Target, the GlcG protein: MQTTLNLGEAEARLAIDACVHALKTRGKAGVVAVGDSHGELLALWRTDGCALPPIVIAQNKVYTAARVRGPSGDLGRAAQIDGSDVHYHGDARYVGWDGGAPVIYNGQCIGAVAVSGLSGVEDLEIAHIGITAILNSLDA

Starting minibinder, 80 residues: MEEKKKKAKEVVEEFEEFRKKLGKKPKSSKKASKEAKKQAKKLKEVGFDEEQLMIVFGLGLSIFFHPEAIEHLKRYLERL

Predicted starting complex, target first:
Amino acid sequence: MQTTLNLGEAEARLAIDACVHALKTRGKAGVVAVGDSHGELLALWRTDGCALPPIVIAQNKVYTAARVRGPSGDLGRAAQIDGSDVHYHGDARYVGWDGGAPVIYNGQCIGAVAVSGLSGVEDLEIAHIGITAILNSLDA
Amino acid sequence: MEEKKKKAKEVVEEFEEFRKKLGKKPKSSKKASKEAKKQAKKLKEVGFDEEQLMIVFGLGLSIFFHPEAIEHLKRYLERL
Repeated sequence: MQTTLNLGEAEARLAIDACVHALKTRGKAGVVAVGDSHGELLALWRTDGCALPPIVIAQNKVYTAARVRGPSGDLGRAAQIDGSDVHYHGDARYVGWDGGAPVIYNGQCIGAVAVSGLSGVEDLEIAHIGITAILNSLDA
Repeated sequence: MEEKKKKAKEVVEEFEEFRKKLGKKPKSSKKASKEAKKQAKKLKEVGFDEEQLMIVFGLGLSIFFHPEAIEHLKRYLERL
């Protein structure tokens, strides 16, 4: 018998709010996704003005980051180095683009946050704003 | 501006040194979190705003679990 610690809807709302605020402060449009420790979706938010592909891409970034317990873009870079392919996992939900990262609490992956719609560098920066908001709420 | 860049370089170096001392098997994310908060506070002293500090904390903490993430932190700090 095993138990897992997971983000709940309250933590997902905190991350969504922090990431969306950062998008608006930057005058940008994007999609924010939050998932549990399995990478299954807890929340998805699309700002007005965002293109359509980020909707699925943000979810796939969350899925990837939670499953591999690492930044989604690092999986893609590792595949390029090895001459392999992210889709060798046999799962179409994997993506190798930057913008998703796991939420690590007490050494455990308890979920993931991702952004899509900007550059991969900016997506990841904003995702970490959401992750930090979650971690700050848990240290209270 | 010059003080911010200098402090940012010091923060990156100190993150790398602390990560090396912890090795590849961080048993205590509490120590990693404390170090990330400590480094973020140093940047607050030179005028980083709250959003910037949240980014540094998140990227900095990720280095302890994914050492390749140091490049994300370096790139962020260089763009400021």

The site centers on the target's helical stretch from V121 to D139, flanked by R26, the region from R69 to R77, and a strand and loop from A101 to G107. The binder lays helix 3 across it, with helices 2 and 4 on either side. All structures here are predicted, and every binding outcome is computed from them rather than measured. Each design mutates the template, meaning the best binder so far.

Q: Would E68Q likely weaken the binder's hold on the target?

A: Unlikely; the predicted hold tightens. In helix 4, E68 only grazes the target's D74, whereas Q68 rests against it. Replacing an acid with a neutral amide probably relieves repulsion. This design becomes the template.

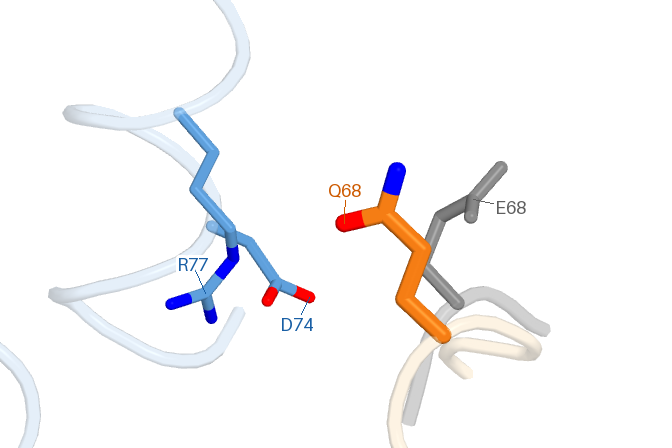
E68Q near the target's D74 and R77, with the old side chain gray, the new one orange and target residues blue. Only one of the repeated predictions is pictured each time, with dashes for its possible hydrogen bonds; the text counts only contacts that most of the models share.

Q: S33M with Q68F: good idea or bad idea for binding?

A: Good idea; predicted affinity rises, and both mutations are kept. The contacts do not explain why. Position 33 in helix 2 still only brushes the target's D139, F68 makes less contact with its D74, and the binder's H66 lets go of the target's R69 and G70.

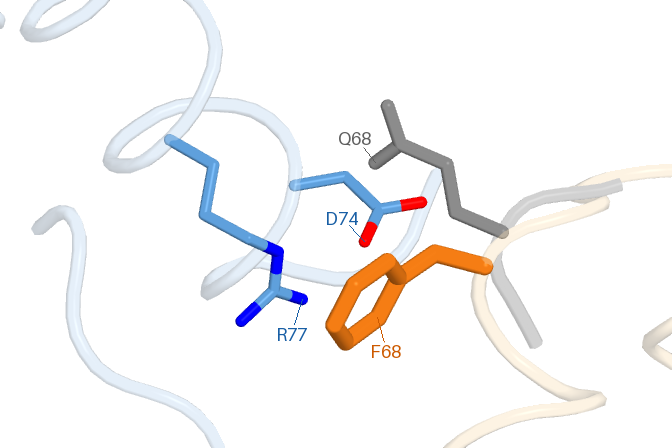
Q68F near the target's D74 and R77.

Q: Which binds more strongly, the L59Q design or the template?

A: The template, by a wide predicted margin. L59 in helix 3 lies against the target's H128, while the glutamine design has no reliable placement. A polar amide probably replaces leucine's hydrophobic surface poorly.

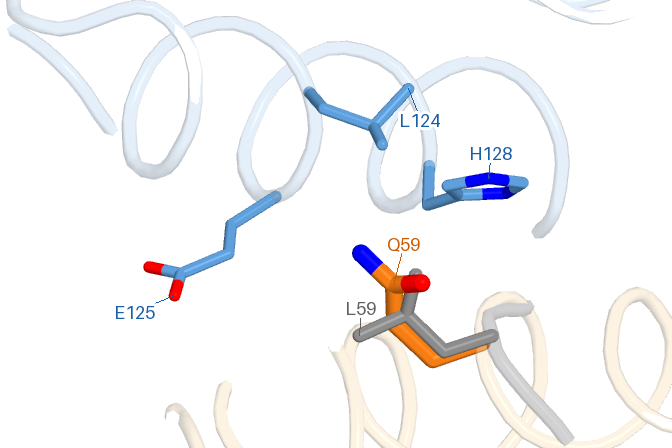
L59Q overlaid on the template's pose, near the target's L124, E125 and H128.

Q: What happens to binding with S29A, I55V, G58E and F65M?

A: Predicted binding deteriorates sharply, leaving no trustworthy pose. In the template, S29 hydrogen-bonds to the target's N106 and G107, I55 meets its E125 and I129, and F65 its I104. G58 makes backbone hydrogen bonds to the target's H128 and T132, so glutamate may not fit there, though no mutation is tested alone.

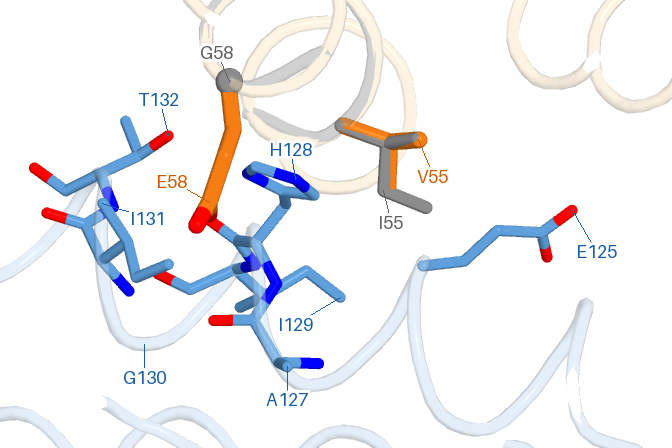
G58E and I55V overlaid on the template's pose, near the target's E125, H128, I129 and T132.

Q: Is the design with M54L, I55N and H72N a better binder than the template?

A: No, it is predicted to be far poorer, with no dependable pose. M54 covers the target's I129, T132 and A133, I55 shares that I129, and H72 touches the target's L124. Shorter or more polar side chains may cover these surfaces less well.

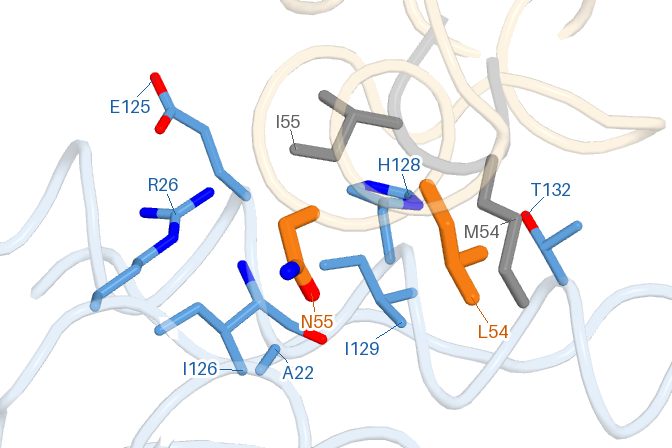
M54L and I55N overlaid on the template's pose, near the target's E125, I129 and T132.

Q: Would I55Y likely compromise the binder's hold?

A: Yes, severely, in the prediction. Isoleucine sits against the target's E125 and I129, but with tyrosine the binder cannot be placed reliably. The large ring may not suit a space filled by a compact, branched side chain.

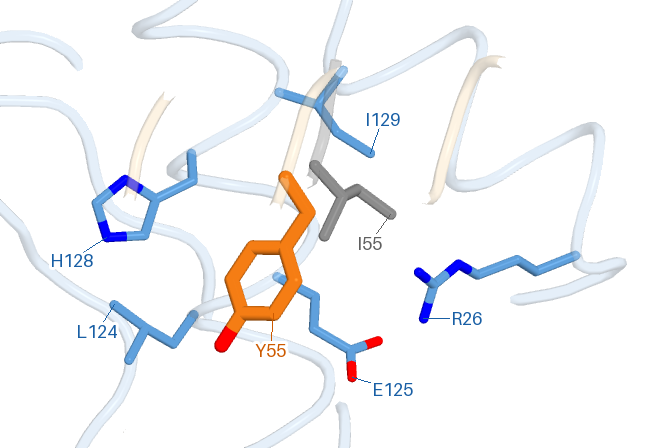
I55Y near the target's E125, H128 and I129.

Q: A40V, H66Y and F68Q together: good idea or bad idea?

A: Good idea; computed affinity rises, and this becomes the template. In the loop after helix 3, Y66 keeps histidine's contact with the target's P71 and adds P102, plausibly because aromatic rings pack well on proline. Q68 again rests on the target's D74, while V40 makes no steady contact. Elsewhere, S29 shifts from the target's G107 toward Y105, and M33 reaches its L135. No single mutation can be credited.

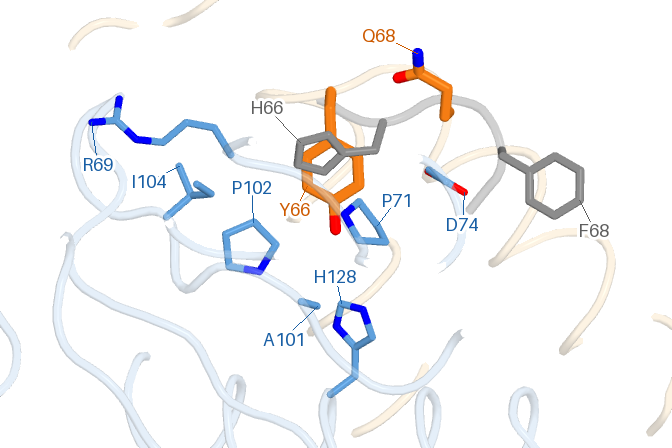
H66Y and F68Q near the target's P71, D74 and P102.

Q: Rank the design with F57H, Y66F, Y76K and R79M against the template: which binds more strongly?

A: The template is predicted to be much stronger, and the new pose is uncertain. The mutations alter the rings lying on the target's T132 (F57), P71 and P102 (Y66), and E125 (Y76). Methionine also cannot form R79's salt bridge to the target's E125. Any of these could matter.

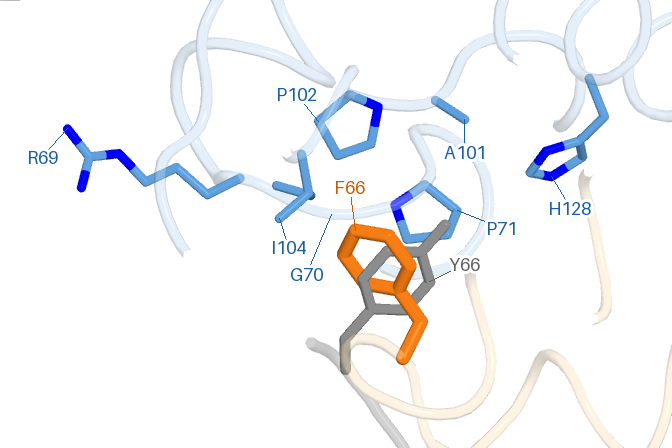
Y66F near the target's P71, P102 and H128.

Q: What happens when the binder carries K27L, K37S and M54R?

A: Modelled binding falls steeply, with no credible placement. K27 hardly meets the target, but K37 forms a salt bridge with its D139 that serine cannot. M54R also brings a charge to the largely nonpolar patch at the target's I129 and A133. Both are plausible costs.

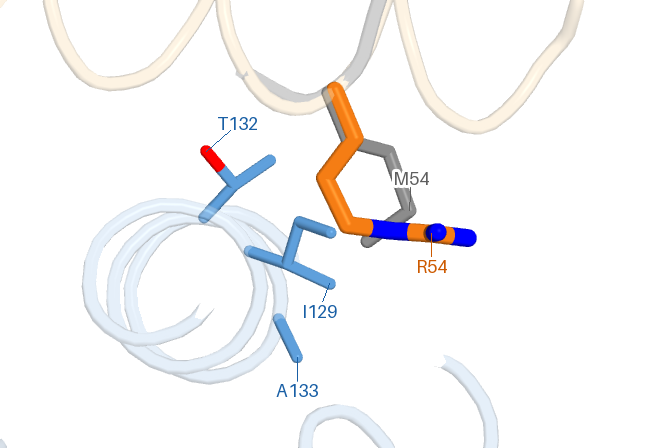
M54R overlaid on the template's pose, near the target's I129, T132 and A133.

Q: Do L61M, F65E, H72W and R75E make a better binder than the template?

A: Yes, the prediction is better, and all are carried forward. W72 gives up histidine's hydrogen bond to the target's D74 but spreads from its L124 onto P71 and D98. M61 settles on the target's L135, which leucine only grazed. E65 keeps the target's I104 but loses G107, and position 75 still has no steady contact. F57 also reaches the target's L135, while Y66 and Q68 gain hydrogen bonds to its H128 and D74, respectively. Broader packing and these bonds may share the credit.

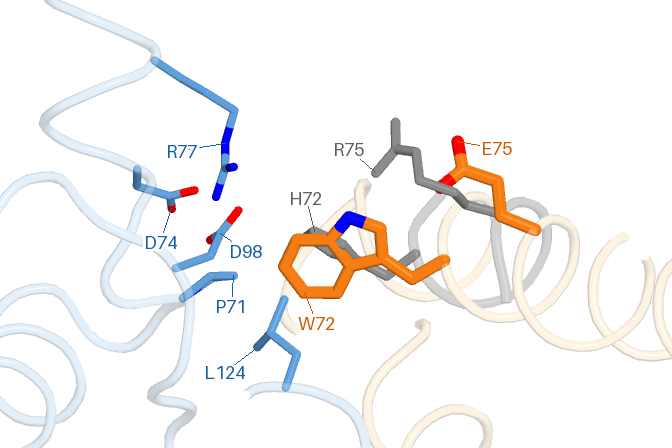
H72W and R75E near the target's P71, D74, D98 and L124.

Q: Would E51Q, L59H, E65D and Y76F likely loosen the hold?

A: Yes, greatly; the prediction yields no reliable pose. Neutral Q51 cannot keep E51's salt bridge to the target's R26, and H59 puts another polar residue opposite its H128. The residues touching the target's I104 (E65) and E125 (Y76) also change, so the cause is unresolved.

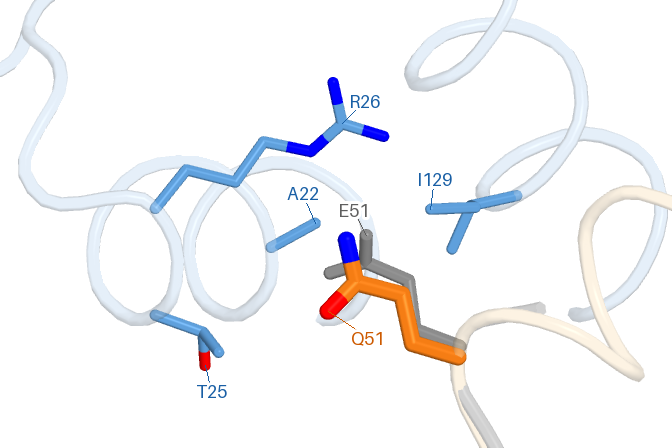
E51Q overlaid on the template's pose, near the target's R26 and I129.

Q: I55S: good idea or bad idea for binding?

A: Bad idea; predicted binding drops sharply and the pose becomes uncertain. Serine is probably too small and polar to cover the target's E125 and I129. Together with I55Y, this suggests that position 55 needs both hydrophobicity and a particular shape.

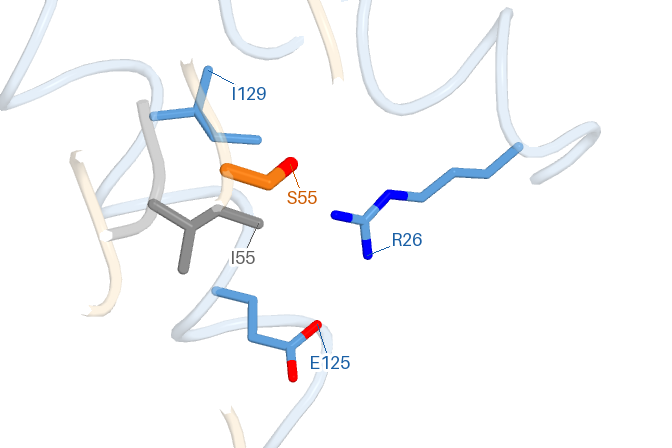
I55S near the target's R26, E125 and I129.

Q: Which binds more strongly, the template or the design with K27T, S29T, E65L and Q68W?

A: The template, as modelled. T27 loses a faint contact, T29 keeps serine's contacts and adds a hydrogen bond to the target's N106, and L65 still meets its I104. W68, however, lies on the target's D74 without glutamine's hydrogen bond. Y66 also loses its bond to the target's H128, though S62 gains one, and K25 stops packing against its G107. The losses may outweigh the gains.

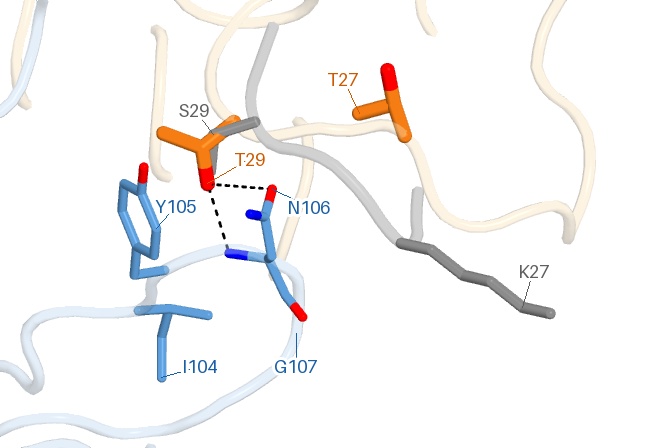
S29T and K27T near the target's Y105, N106 and G107.

Q: What happens to binding with P26G and M54Q?

A: It is expected to stay about level, so the template stands. The binder's P26 has only a faint contact with the target's G107 to lose. Q54 keeps the target's I129 and the backbone hydrogen bond to T132, but no longer packs against T132 or A133. Glutamine's unbranched, uncharged chain may pass for methionine.

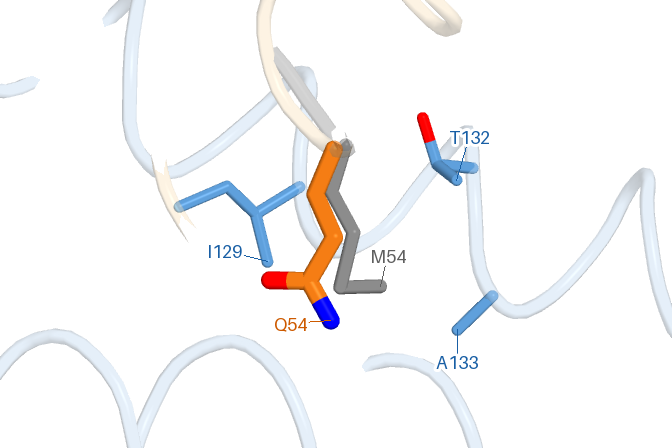
M54Q near the target's I129, T132 and A133.

Q: Is the design with G58Y and E65A the better binder?

A: No, it is predicted to be much poorer, without a dependable pose. G58 lies close enough for a backbone hydrogen bond to the target's T132, and tyrosine, like glutamate earlier, may crowd that approach. Alanine also offers the target's I104 less surface than E65 does.

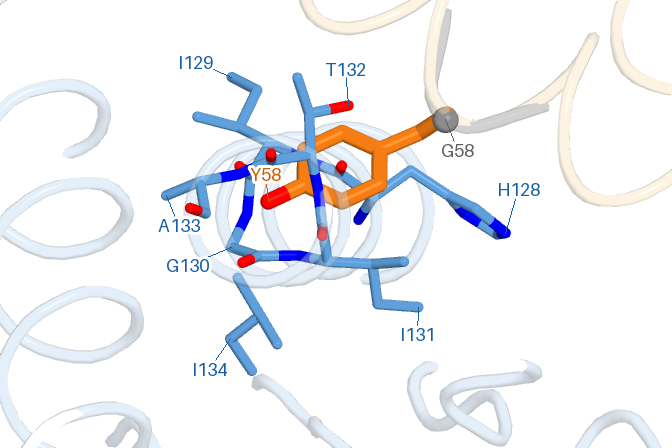
G58Y overlaid on the template's pose, near the target's H128, I131 and T132.

Q: Would K25L, K27G, L59I and S62E likely compromise the hold?

A: Yes, the predicted hold weakens. L25 loses lysine's hydrogen bond and packing with the target's G107, while position 27 remains marginal. I59 still meets the target's H128, and E62 now hydrogen-bonds to it. Y66 leaves the target's H128 and P102 for D74, where Q68 loses its bond. That rearrangement or the lost loop contact could be responsible.

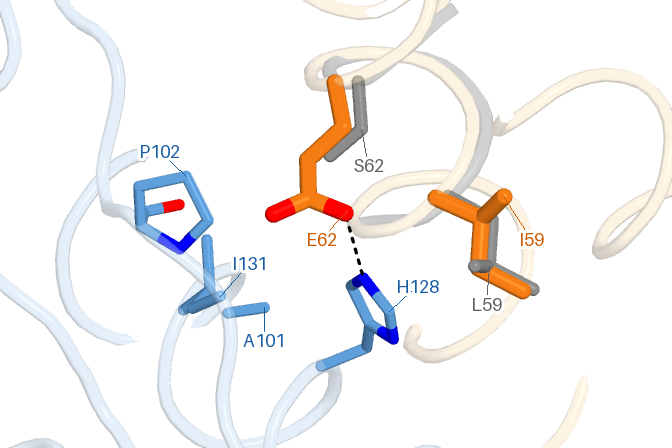
S62E and L59I near the target's P102, H128 and I131.

Q: F57K, Y66H and W72H: good idea or bad idea?

A: Bad idea; computed binding drops. K57 keeps the target's T132 but trades L135 for a hydrogen bond to N136. H66 retains only the target's P71, and H72 swaps tryptophan's broad contact for a hydrogen bond to its D74. The new polar bonds apparently do not repay the lost aromatic packing.

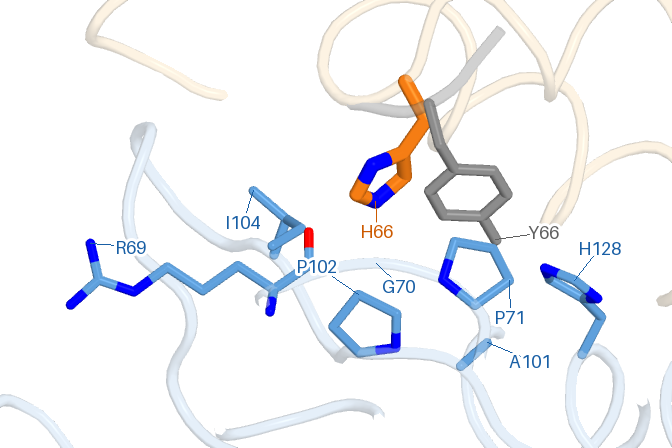
Y66H near the target's P71, P102 and H128.

Q: Rank the design with M54K, F57N, Q68R and Y76Q against the template.

A: The template is predicted to bind far more strongly; the new design has no trustworthy placement. Charged or polar groups replace M54, F57 and Y76, which cover the target's helix from E125 to L135. Arginine could in principle pair with the target's D74, as Q68 does by hydrogen bonding, but nothing here shows a benefit.

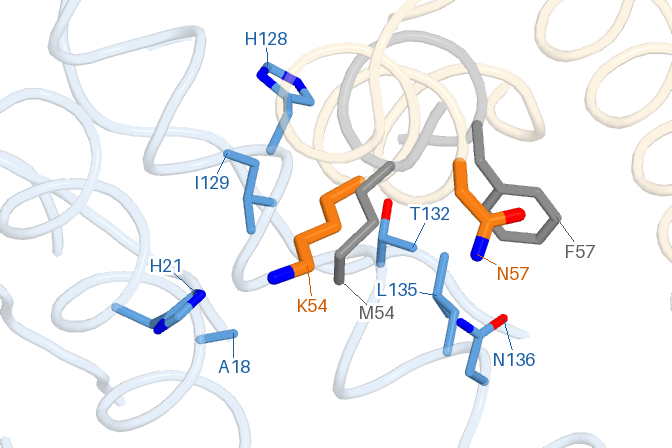
M54K and F57N overlaid on the template's pose, near the target's I129, T132 and L135.

Q: What happens to binding with K25E, S29P and Q68E?

A: Predicted binding deteriorates greatly. E25 leaves the target's G107. P29, lacking both a hydroxyl and a backbone NH, touches the target's N106 without serine's hydrogen bonds. E68 touches the target's P71 but puts a negative charge beside its D74, reversing the favorable E68Q mutation.

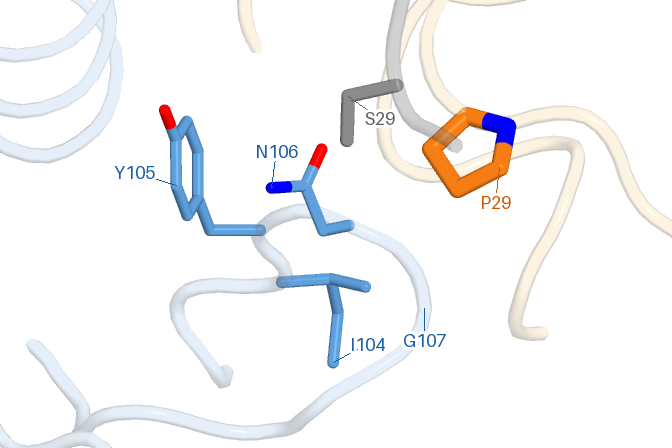
S29P near the target's Y105, N106 and G107.

The best design overall carries S33M, A40V, L61M, F65E, H66Y, E68Q, H72W and R75E. It has a confidently modelled interface and is predicted to bind far better than the start.

Final sequence: MEEKKKKAKEVVEEFEEFRKKLGKKPKSSKKAMKEAKKQVKKLKEVGFDEEQLMIVFGLGMSIFEYPQAIEWLKEYLERL

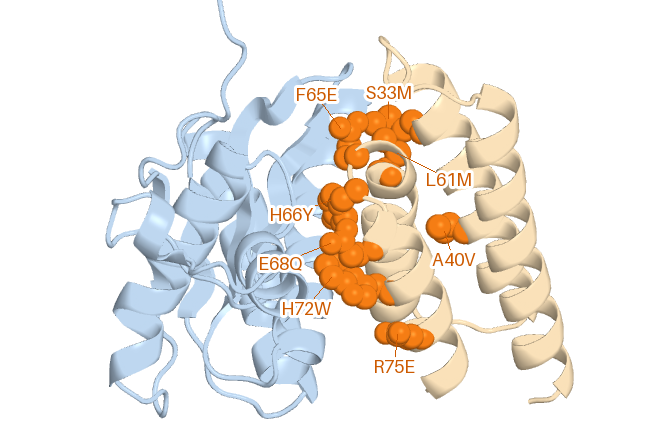
The final complex, with the target pale blue, the binder pale orange and side chains that differ from the start as orange spheres.

The predictions favor a closely fitted, hydrophobic face on helix 3. The firmest evidence is for I55 against the target's E125 and I129, and L59 against its H128. Combined mutations also support keeping G58 small, F57 and M61 on the target's L135, and a long, uncharged side chain at 54.

Around that core, the predictions favor large aromatics, with Y66 on the target's P71 and P102 and W72 on its P71, D98 and L124, plus neutral Q68 beside its D74. The best design also keeps K25 and S29 hydrogen-bonded to the target's G107 and N106, respectively, and salt bridges from K37, E51 and R79 to its D139, R26 and E125, although these are never tested singly.

The predictions argue against a bulky ring or small polar residue at 55, polar residues at 59 and an acid at 68. Less certainly, they disfavor bulk at 58, positive charge at 54 and proline at 29.